A methionine on a strand, just ahead of a short loop, is the landmark of this binding site. A leucine and a tyrosine lie nearby, and arginines add positive charge. The target is a phage transcriptional regulator from Arsenophonus, possibly just one domain of it.

Target sequence: MIQPRKYRTTFRHLKAGMSVLHNEEMLKIVKLRKREMTEKGLMYHFDVIGGNGILIGESGTRIYTPKNC

Starting minibinder, 83 residues: GEGGGEDEEEIREVVDVLFRQAETAPELFEQYARVFLAFASKKSRRAKRRARRRIREYLERGGARNPRVRREFYRILRALESS

A model of the two together, with the target as the first chain:
């Protein structure tokens, strides 16, 4: 299986409507539920379509998005 | 972290959340203030200085009307200056 082209971004830049590849699953961002303050910075909580319905990660954590085509 | 500009962007982002928490959950603000200080203590002197400036501006513009919250912000400013 040839991997599709991917672009790297971070959780802080994710917006509703974007698709992300996370743990080999394609997820679609529905909305930002909250930004939780922690000693390591902000923890972003998204409601998503796919997986178990949620996507959580640190503000600066890298995540891949497929190319928009 | 690594990379100087990321510290400043990150701390600005966290400070914005701190302001929101001050407005929406003042009864829990002491906890948020402690978490913020733990986060900020690990950041560069420049990032801390920028955070202090933003907090002072927020207070000068009438932010943190709850007296307990306002006192916590002054405590934060003092802690960031000494670190």
């Amino acid at each position: 299986m040839i991997q599709p082209r991917k672009y790297r971004t971070t959780f802080r830049h994710l917006k509703a409507g974007m698709s992300v590849l996370h743990n080999e699953e394609m997820l679609k961002i529905v909305k930002l539920r909250k930004r939780e303050m922690t000693e390591k910075g902000l923890m972003y909580h998204f409601d998503v379509i796919g997986g178990n319905g949620i996507l959580i990660g640190e503000s600066g954590t890298r995540i891949y998005t497929p190319k928009n085509c | 972290g690594e990379g100087g500009g990321e510290d400043e962007e990150e701390i600005r982002e966290v400070v914005d959340v701190l302001f929101r928490q001050a407005e929406t959950a003042p009864e829990l603000f002491e906890q948020y203030a402690r978490v913020f200080l733990a986060f900020a203590s690990k950041k560069s002197r420049r990032a801390k200085r920028r955070a202090r400036r933003r907090i002072r501006e927020y207070l000068e513009r009438g932010g943190a009307r709850n007296p307990r919250v306002r006192r916590e912000f002054y405590r934060i400013l003092r802690a960031l200056e000494s670190s």

All structures and binding effects described here are inferred by computation, not observed in experiments.

The binder meets the target with two helices. On helix 1, E6 and E13 form salt bridges with target R12, while V14, V17 and L18 rest against target M37. On helix 2, V35 and F36 also touch that methionine, and V35, A38 and F39 line the target loop from T38 to G41.

Each variant makes several swaps in the template, meaning the best design so far. Its swaps carry forward only if it becomes the new template.

## Variant 1

Probably, E10S with V17F leaves the binder holding the target far more tightly. V17 touches target M37 and L42; the larger F17 keeps both and reaches target R35, while binder Y32 also settles against M37. Position 10 only grazes the target before and after. Wider coverage by the phenyl ring is a plausible explanation, though neither swap is tested alone. This variant becomes the template.

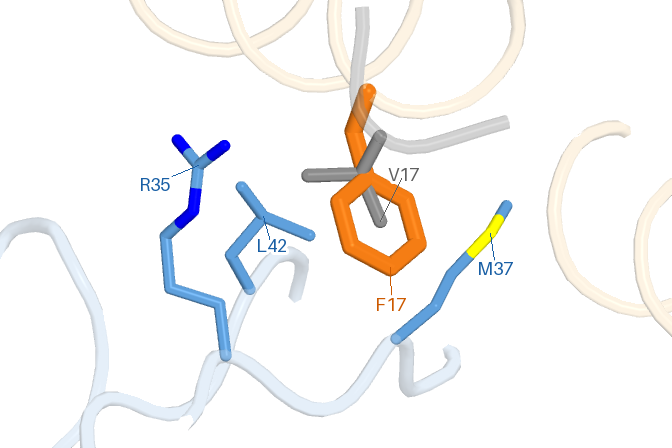
V17F beside target R35, M37 and L42, with the old side chain gray, the new one orange and target residues blue. Here and below, any dashes link polar atoms that lie close in one sampled model; the description keeps to bonds found in a majority of the models.

## Variant 2

For E6K with V14N, the computed verdict is strongly destabilizing for binding. Binder position 6 trades its salt bridge to target R12 for a positive charge near target R62. Polar N14 barely reaches target M37 and L42, where valine sits snugly, and binder F36 loses M37. Both charge repulsion and poorer packing may contribute.

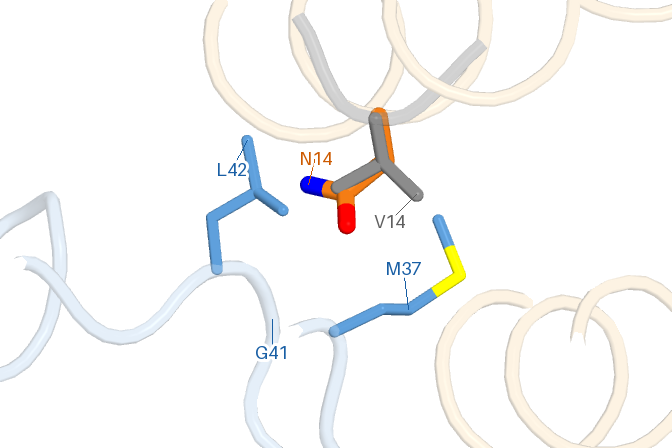
V14N with target M37, G41 and L42.

## Variant 3

The binder with E8M, V14A and A38V is a weaker predicted hit than the template. The small A14 keeps target M37 but gives up L42, and M37 exchanges contact with binder L18 for binder F39. Position 8 has no stable partner, and position 38 touches target E39 either way. Thinner packing along helix 1 may be the cost in this setting.

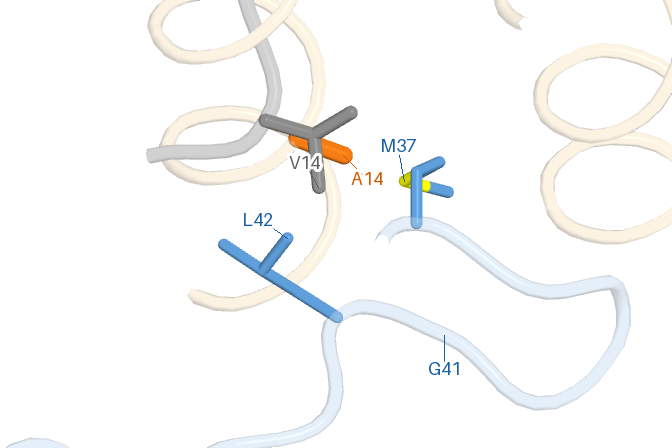
V14A with target M37, G41 and L42.

## Variant 4

Compared with the template, Y32E, V35N and F39W produce tighter modelled binding. N35 keeps valine's contacts with target M37, T38 and E39 and adds a hydrogen bond to the M37 backbone, which a valine side chain cannot make. W39 lies against target M37 and G41, whereas phenylalanine covers target E39 to G41. Position 32 stays on the methionine, and binder S10 gains a hydrogen bond to target R12. The added polar bonds may help, and all three swaps enter the template.

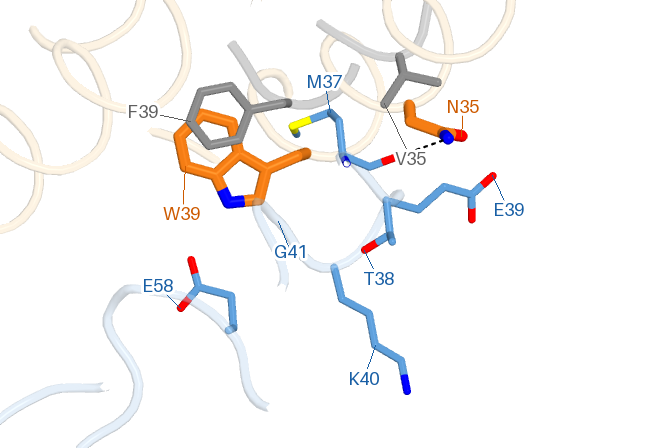
F39W and V35N with target M37, the T38 to G41 loop and E58.

## Variant 5

The expected effect of D7E, F17W and N35V on affinity is severely detrimental. Although larger than phenylalanine, W17 loses target R35, and V35 drops the backbone hydrogen bond. Binder E32 and F36 also leave target M37, while position 7 makes no lasting contact in either form. A bigger ring does not guarantee more coverage.

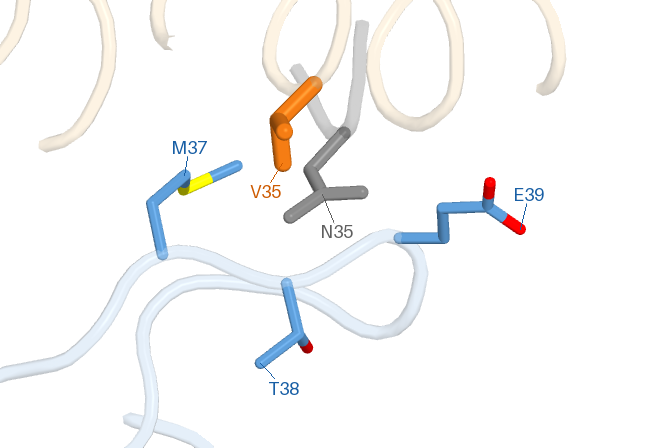
N35V with target M37, T38 and E39.

## Variant 6

If S10E with E30A is tested, it should come out behind the template. Serine's hydrogen bond to target R12 gives way to a glancing contact, even though glutamate could in principle pair with arginine. Position 30 stays out of the interface, so the lost bond is the likelier cause.

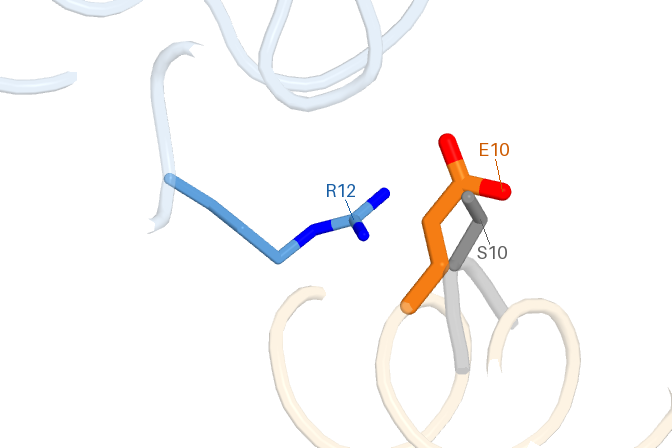
S10E with target R12.

## Variant 7

F17W, F19I and N35V probably leave the binder gripping much less tightly. W17 retains only target M37, losing R35 and L42, and V35 lacks the backbone bond. Position 19 has no steady partner before or after. Binder E6 loses its salt bridge, and binder E13 its packing against target R12 and Y44, suggesting a disturbance that spreads along helix 1.

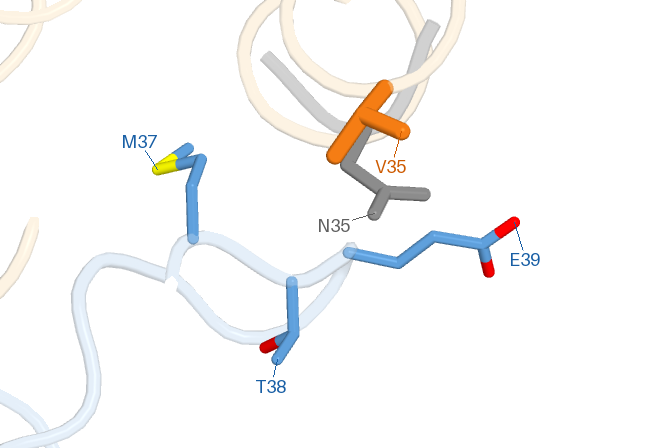
N35V beside target M37, T38 and E39.

## Variant 8

The predicted verdict on E13Q, F17D and N35R is heavily destabilizing for binding. No reliable bound arrangement emerges, so the new contacts are unknown. The swaps remove a charge paired with target R12, a ring covering target M37 and L42, and an amide bonded to the target backbone. Any of these losses could matter.

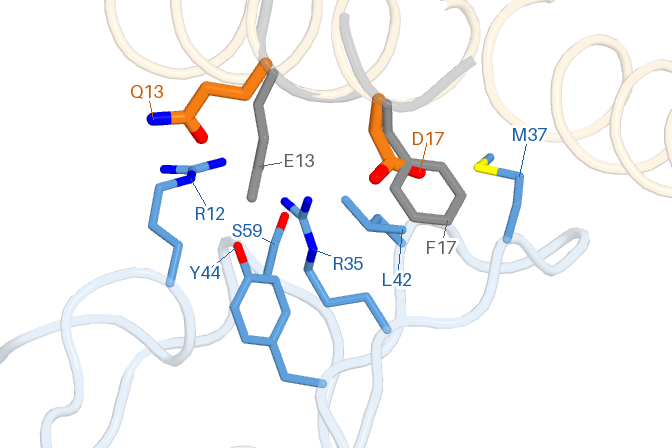
E13Q and F17D laid onto the template's pose, with target R12, R35, M37, L42, Y44 and S59.

## Variant 9

With S10E, F17E and W39F, the binder is modelled as a far weaker hit. E17 keeps the ring's neighbors and adds a salt bridge to target R35, while E10 hydrogen bonds to target S59 instead of R12. F39 exchanges target M37 for K40, and binder E9 loses contacts with target R12 and H13. The new salt bridge may not repay the cost of stripping water from a carboxylate beside nonpolar residues.

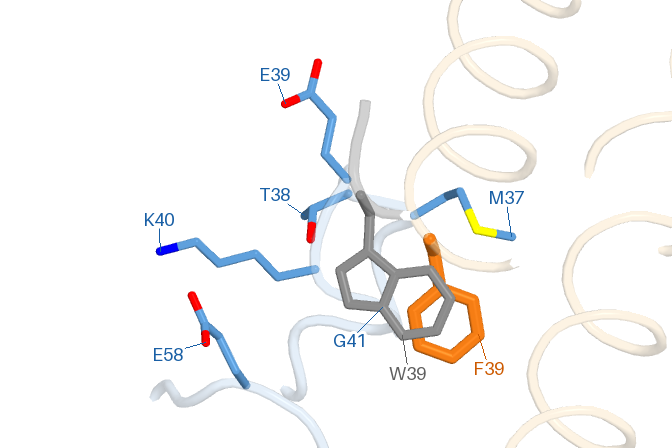
W39F with target M37, the T38 to G41 loop and E58.

## Variant 10

Against the template, E9Y with E13T produces much looser predicted binding. Both glutamates form salt bridges with target R12; E9 also hydrogen bonds to target H13, and E13 to target Y44 and S59. Their replacements merely lean on R12, and binder S10 loses its bond too. Simple contact appears to be a poor substitute for this polar network.

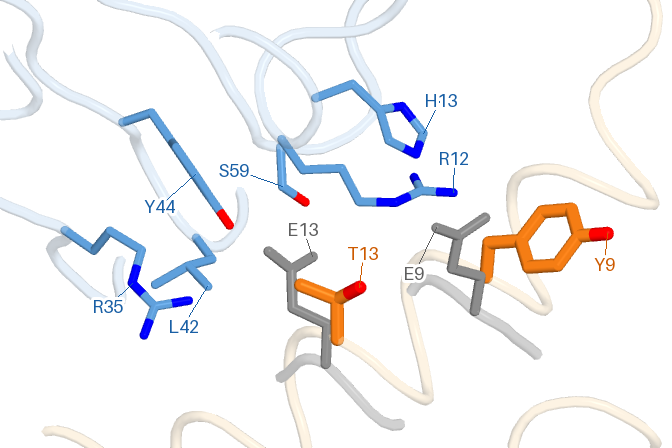
E13T and E9Y with target R12, H13, Y44 and S59 among the residues drawn.

## Variant 11

The computed effect of E6L and W39Q on affinity is strongly detrimental. Leucine cannot replace the salt bridge to target R12 and hardly touches it. Q39 keeps target G41 but loses M37, and binder A38 comes off target E39. Both helices give up contacts, so the cause cannot be narrowed to one swap.

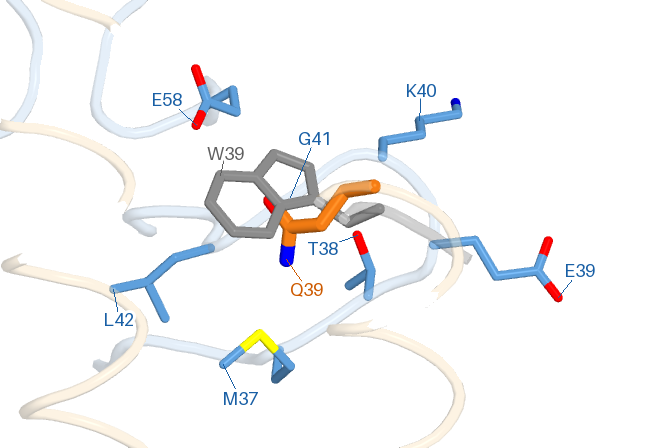
W39Q with target M37 through L42 and E58.

## Variant 12

A binder carrying F17W, R34T and N35V is expected to fall far behind the template. Again W17 loses target R35 and V35 loses the backbone bond, while position 34 has no firm contact either way. Binder E6 parts from target R12, and binder E32 and F36 from target M37. F17W and N35V fare poorly with different third swaps, which implicates the pair without separating its members.

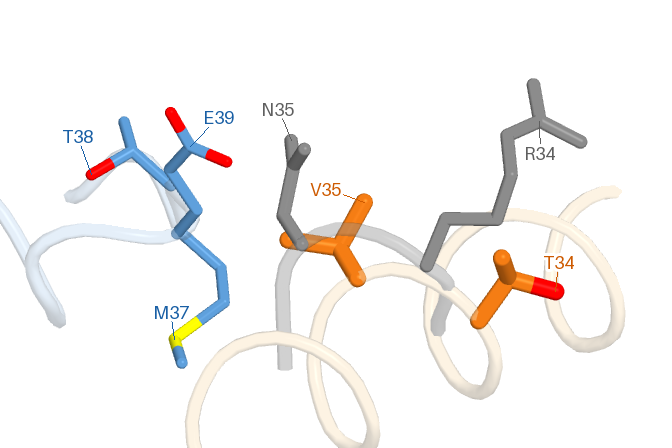
N35V and R34T with target M37, T38 and E39.

## Variant 13

Probably, E13F, R20M and A38I leave the binder far less tightly bound. The complex cannot be modelled with confidence. R20M removes a positive charge near target R35, which looks helpful on paper, and A38I enlarges a side chain beside target E39. Phenylalanine, however, can make none of binder E13's polar bonds, a plausible reason for the decline.

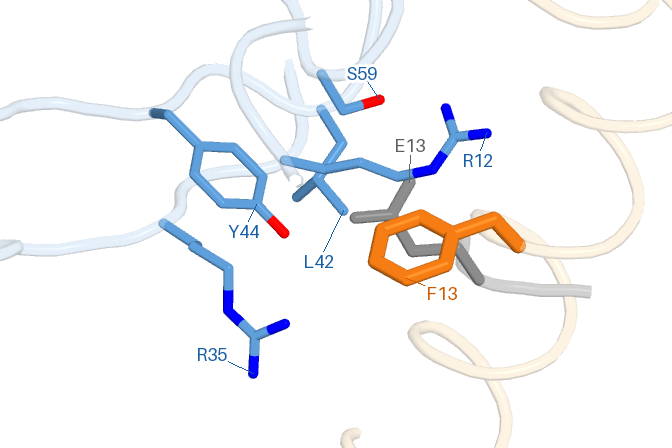
E13F with target R12, R35, L42, Y44 and S59.

## Variant 14

For E9S with N35F, the modelled verdict is destabilizing for binding. S9 gives up the salt bridge to target R12 and the hydrogen bond to target H13. F35 still covers target M37 to E39 but cannot bond to the backbone, and binder F36 and A38 lose their contacts. Lost polar bonds on either helix could be responsible.

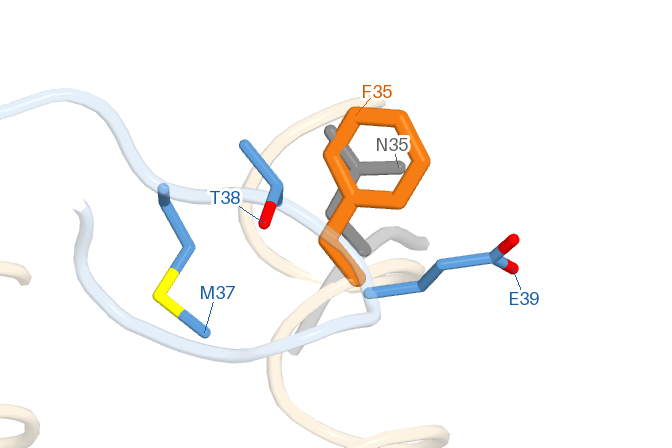
N35F with target M37, T38 and E39.

## Variant 15

The binder with V14F, R20F and E32Y is a much weaker predicted hit. F14 touches target M37 and G41 instead of M37 and L42. F20 removes the like charge near target R35 but finds no partner, and Y32 stays on M37. Binder L18 gains that methionine while F36 and W39 lose it, so the bulk at position 14 may be crowding helix 2 away.

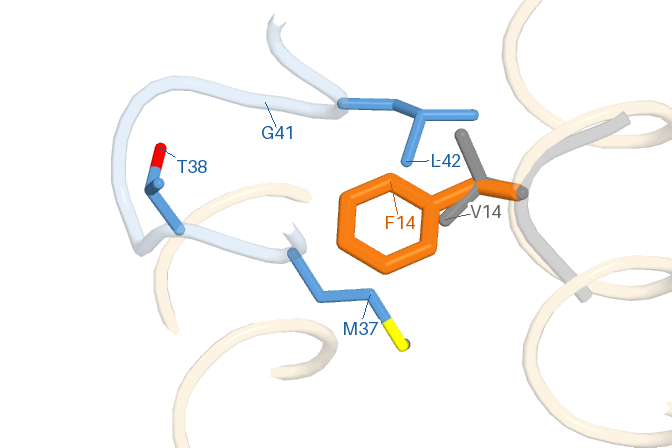
V14F with target M37, T38, G41 and L42.

## Variant 16

Relative to the template, E6H, E9N and E32L produce looser computed binding. H6 moves to target G60 and N9 only brushes target R12, so both salt bridges to that arginine disappear. L32 maintains the contact with target M37. The reduced negative charge around the arginine is the simplest explanation.

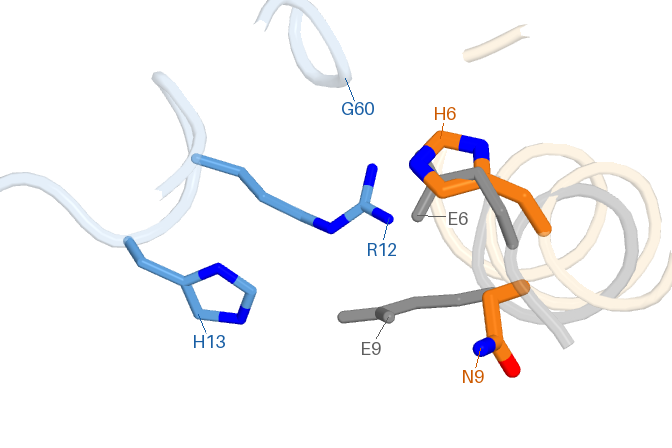
E6H and E9N with target R12, H13 and G60.

## Variant 17

The predicted effect of E13K and E32T on affinity is severely detrimental. With no trustworthy pose, only the old contacts offer guidance. Lysine puts a positive charge where glutamate pairs with target R12, so repulsion is likely. What threonine does to position 32's contact with target M37 is unknown.

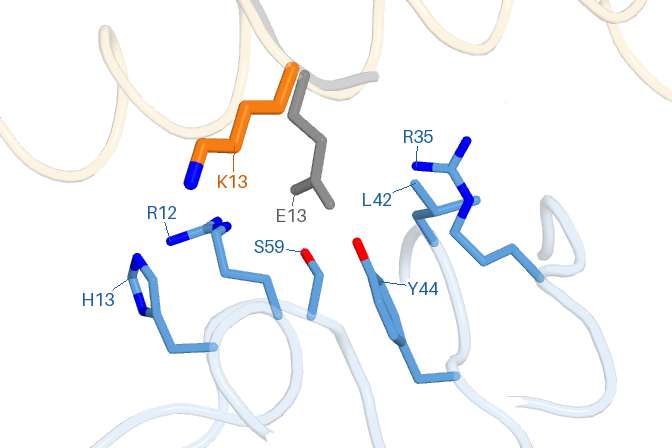
E13K laid onto the template's pose, with target R12, H13, R35, L42, Y44 and S59.

## Variant 18

If S10E, V14A and N35V are tested together, they should trail the template. E10 loses the hydrogen bond to target R12, A14 scarcely reaches target M37 and L42, and V35 keeps its packing without the backbone bond. Binder E13 also loses its salt bridge. Several losses may add up here.

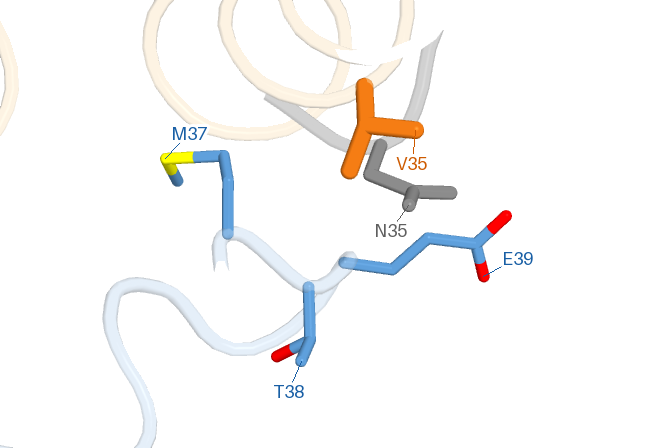
N35V next to target M37, T38 and E39.

## Variant 19

E13D, V14A and A38V probably leave the binder holding the target more tightly. The shorter D13 still touches target R12 and hydrogen bonds to target Y44 and S59, but its salt bridge switches to target R35. A14 has little contact with target M37 and L42, V38 stays on target E39, and binder W39 gains a hydrogen bond to the backbone of target K40. Binder E9 and S10 lose their polar bonds, so the contacts alone do not fully explain the gain.

V14A and A38V also appear in the weaker variant 3. That hints at a role for D13, but the templates differ, so the credit stays shared. All three swaps are kept.

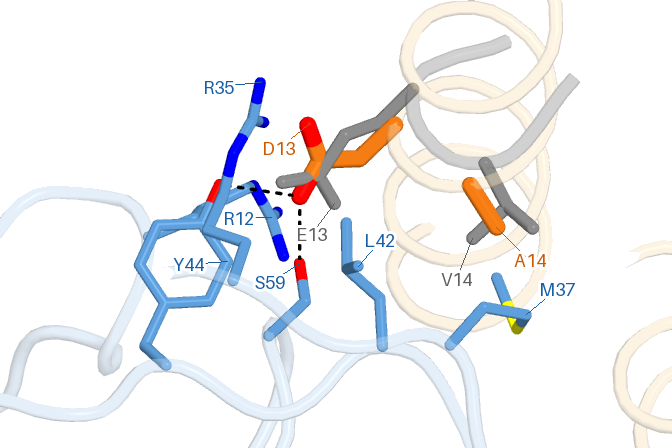
E13D and V14A with target R12, R35, M37, L42, Y44 and S59.

## The resulting design

Variant 19 is the best design overall and is predicted to bind far better than the start. It carries E10S, E13D, V14A, V17F, Y32E, V35N, A38V and F39W.

Final sequence: GEGGGEDEESIRDAVDFLFRQAETAPELFEQEARNFLVWASKKSRRAKRRARRRIREYLERGGARNPRVRREFYRILRALESS

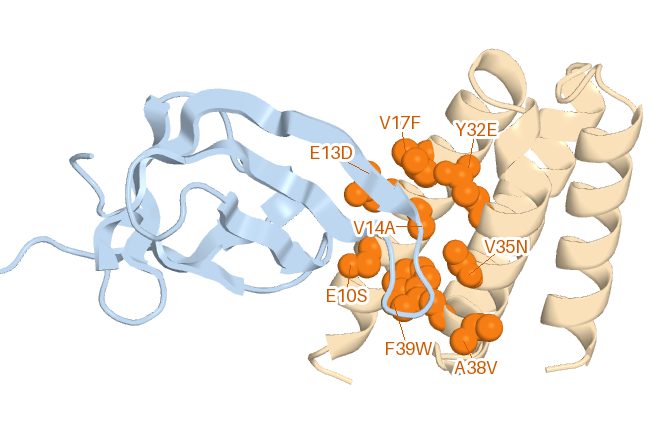
The whole final complex, with the target pale blue, the binder pale orange and side chains that differ from the start as orange spheres.

## What the target wants

The predictions favor a binder that surrounds target M37 and makes polar bonds on either side of it. Because the swaps come in groups, each preference is an inference.

On helix 1, they favor phenylalanine at position 17, spanning target R35, M37 and L42, and an acid at position 13 that bonds to target Y44, S59 and a neighboring arginine. Glutamates at 6 and 9 and a serine at 10 suit the region around target R12. Position 14 does best small and nonpolar, with valine or alanine depending on its surroundings.

On helix 2, they favor asparagine at 35 and tryptophan at 39, which combine packing with hydrogen bonds to the target backbone. Binder E32 and F36 complete the cover over target M37, and alanine or valine at 38 meets target E39.

The predictions argue against positive charge at binder positions 6 and 13, loss of the acid at 13, a bulky or polar residue at 14, an acid at 17, and tryptophan at 17 combined with valine at 35.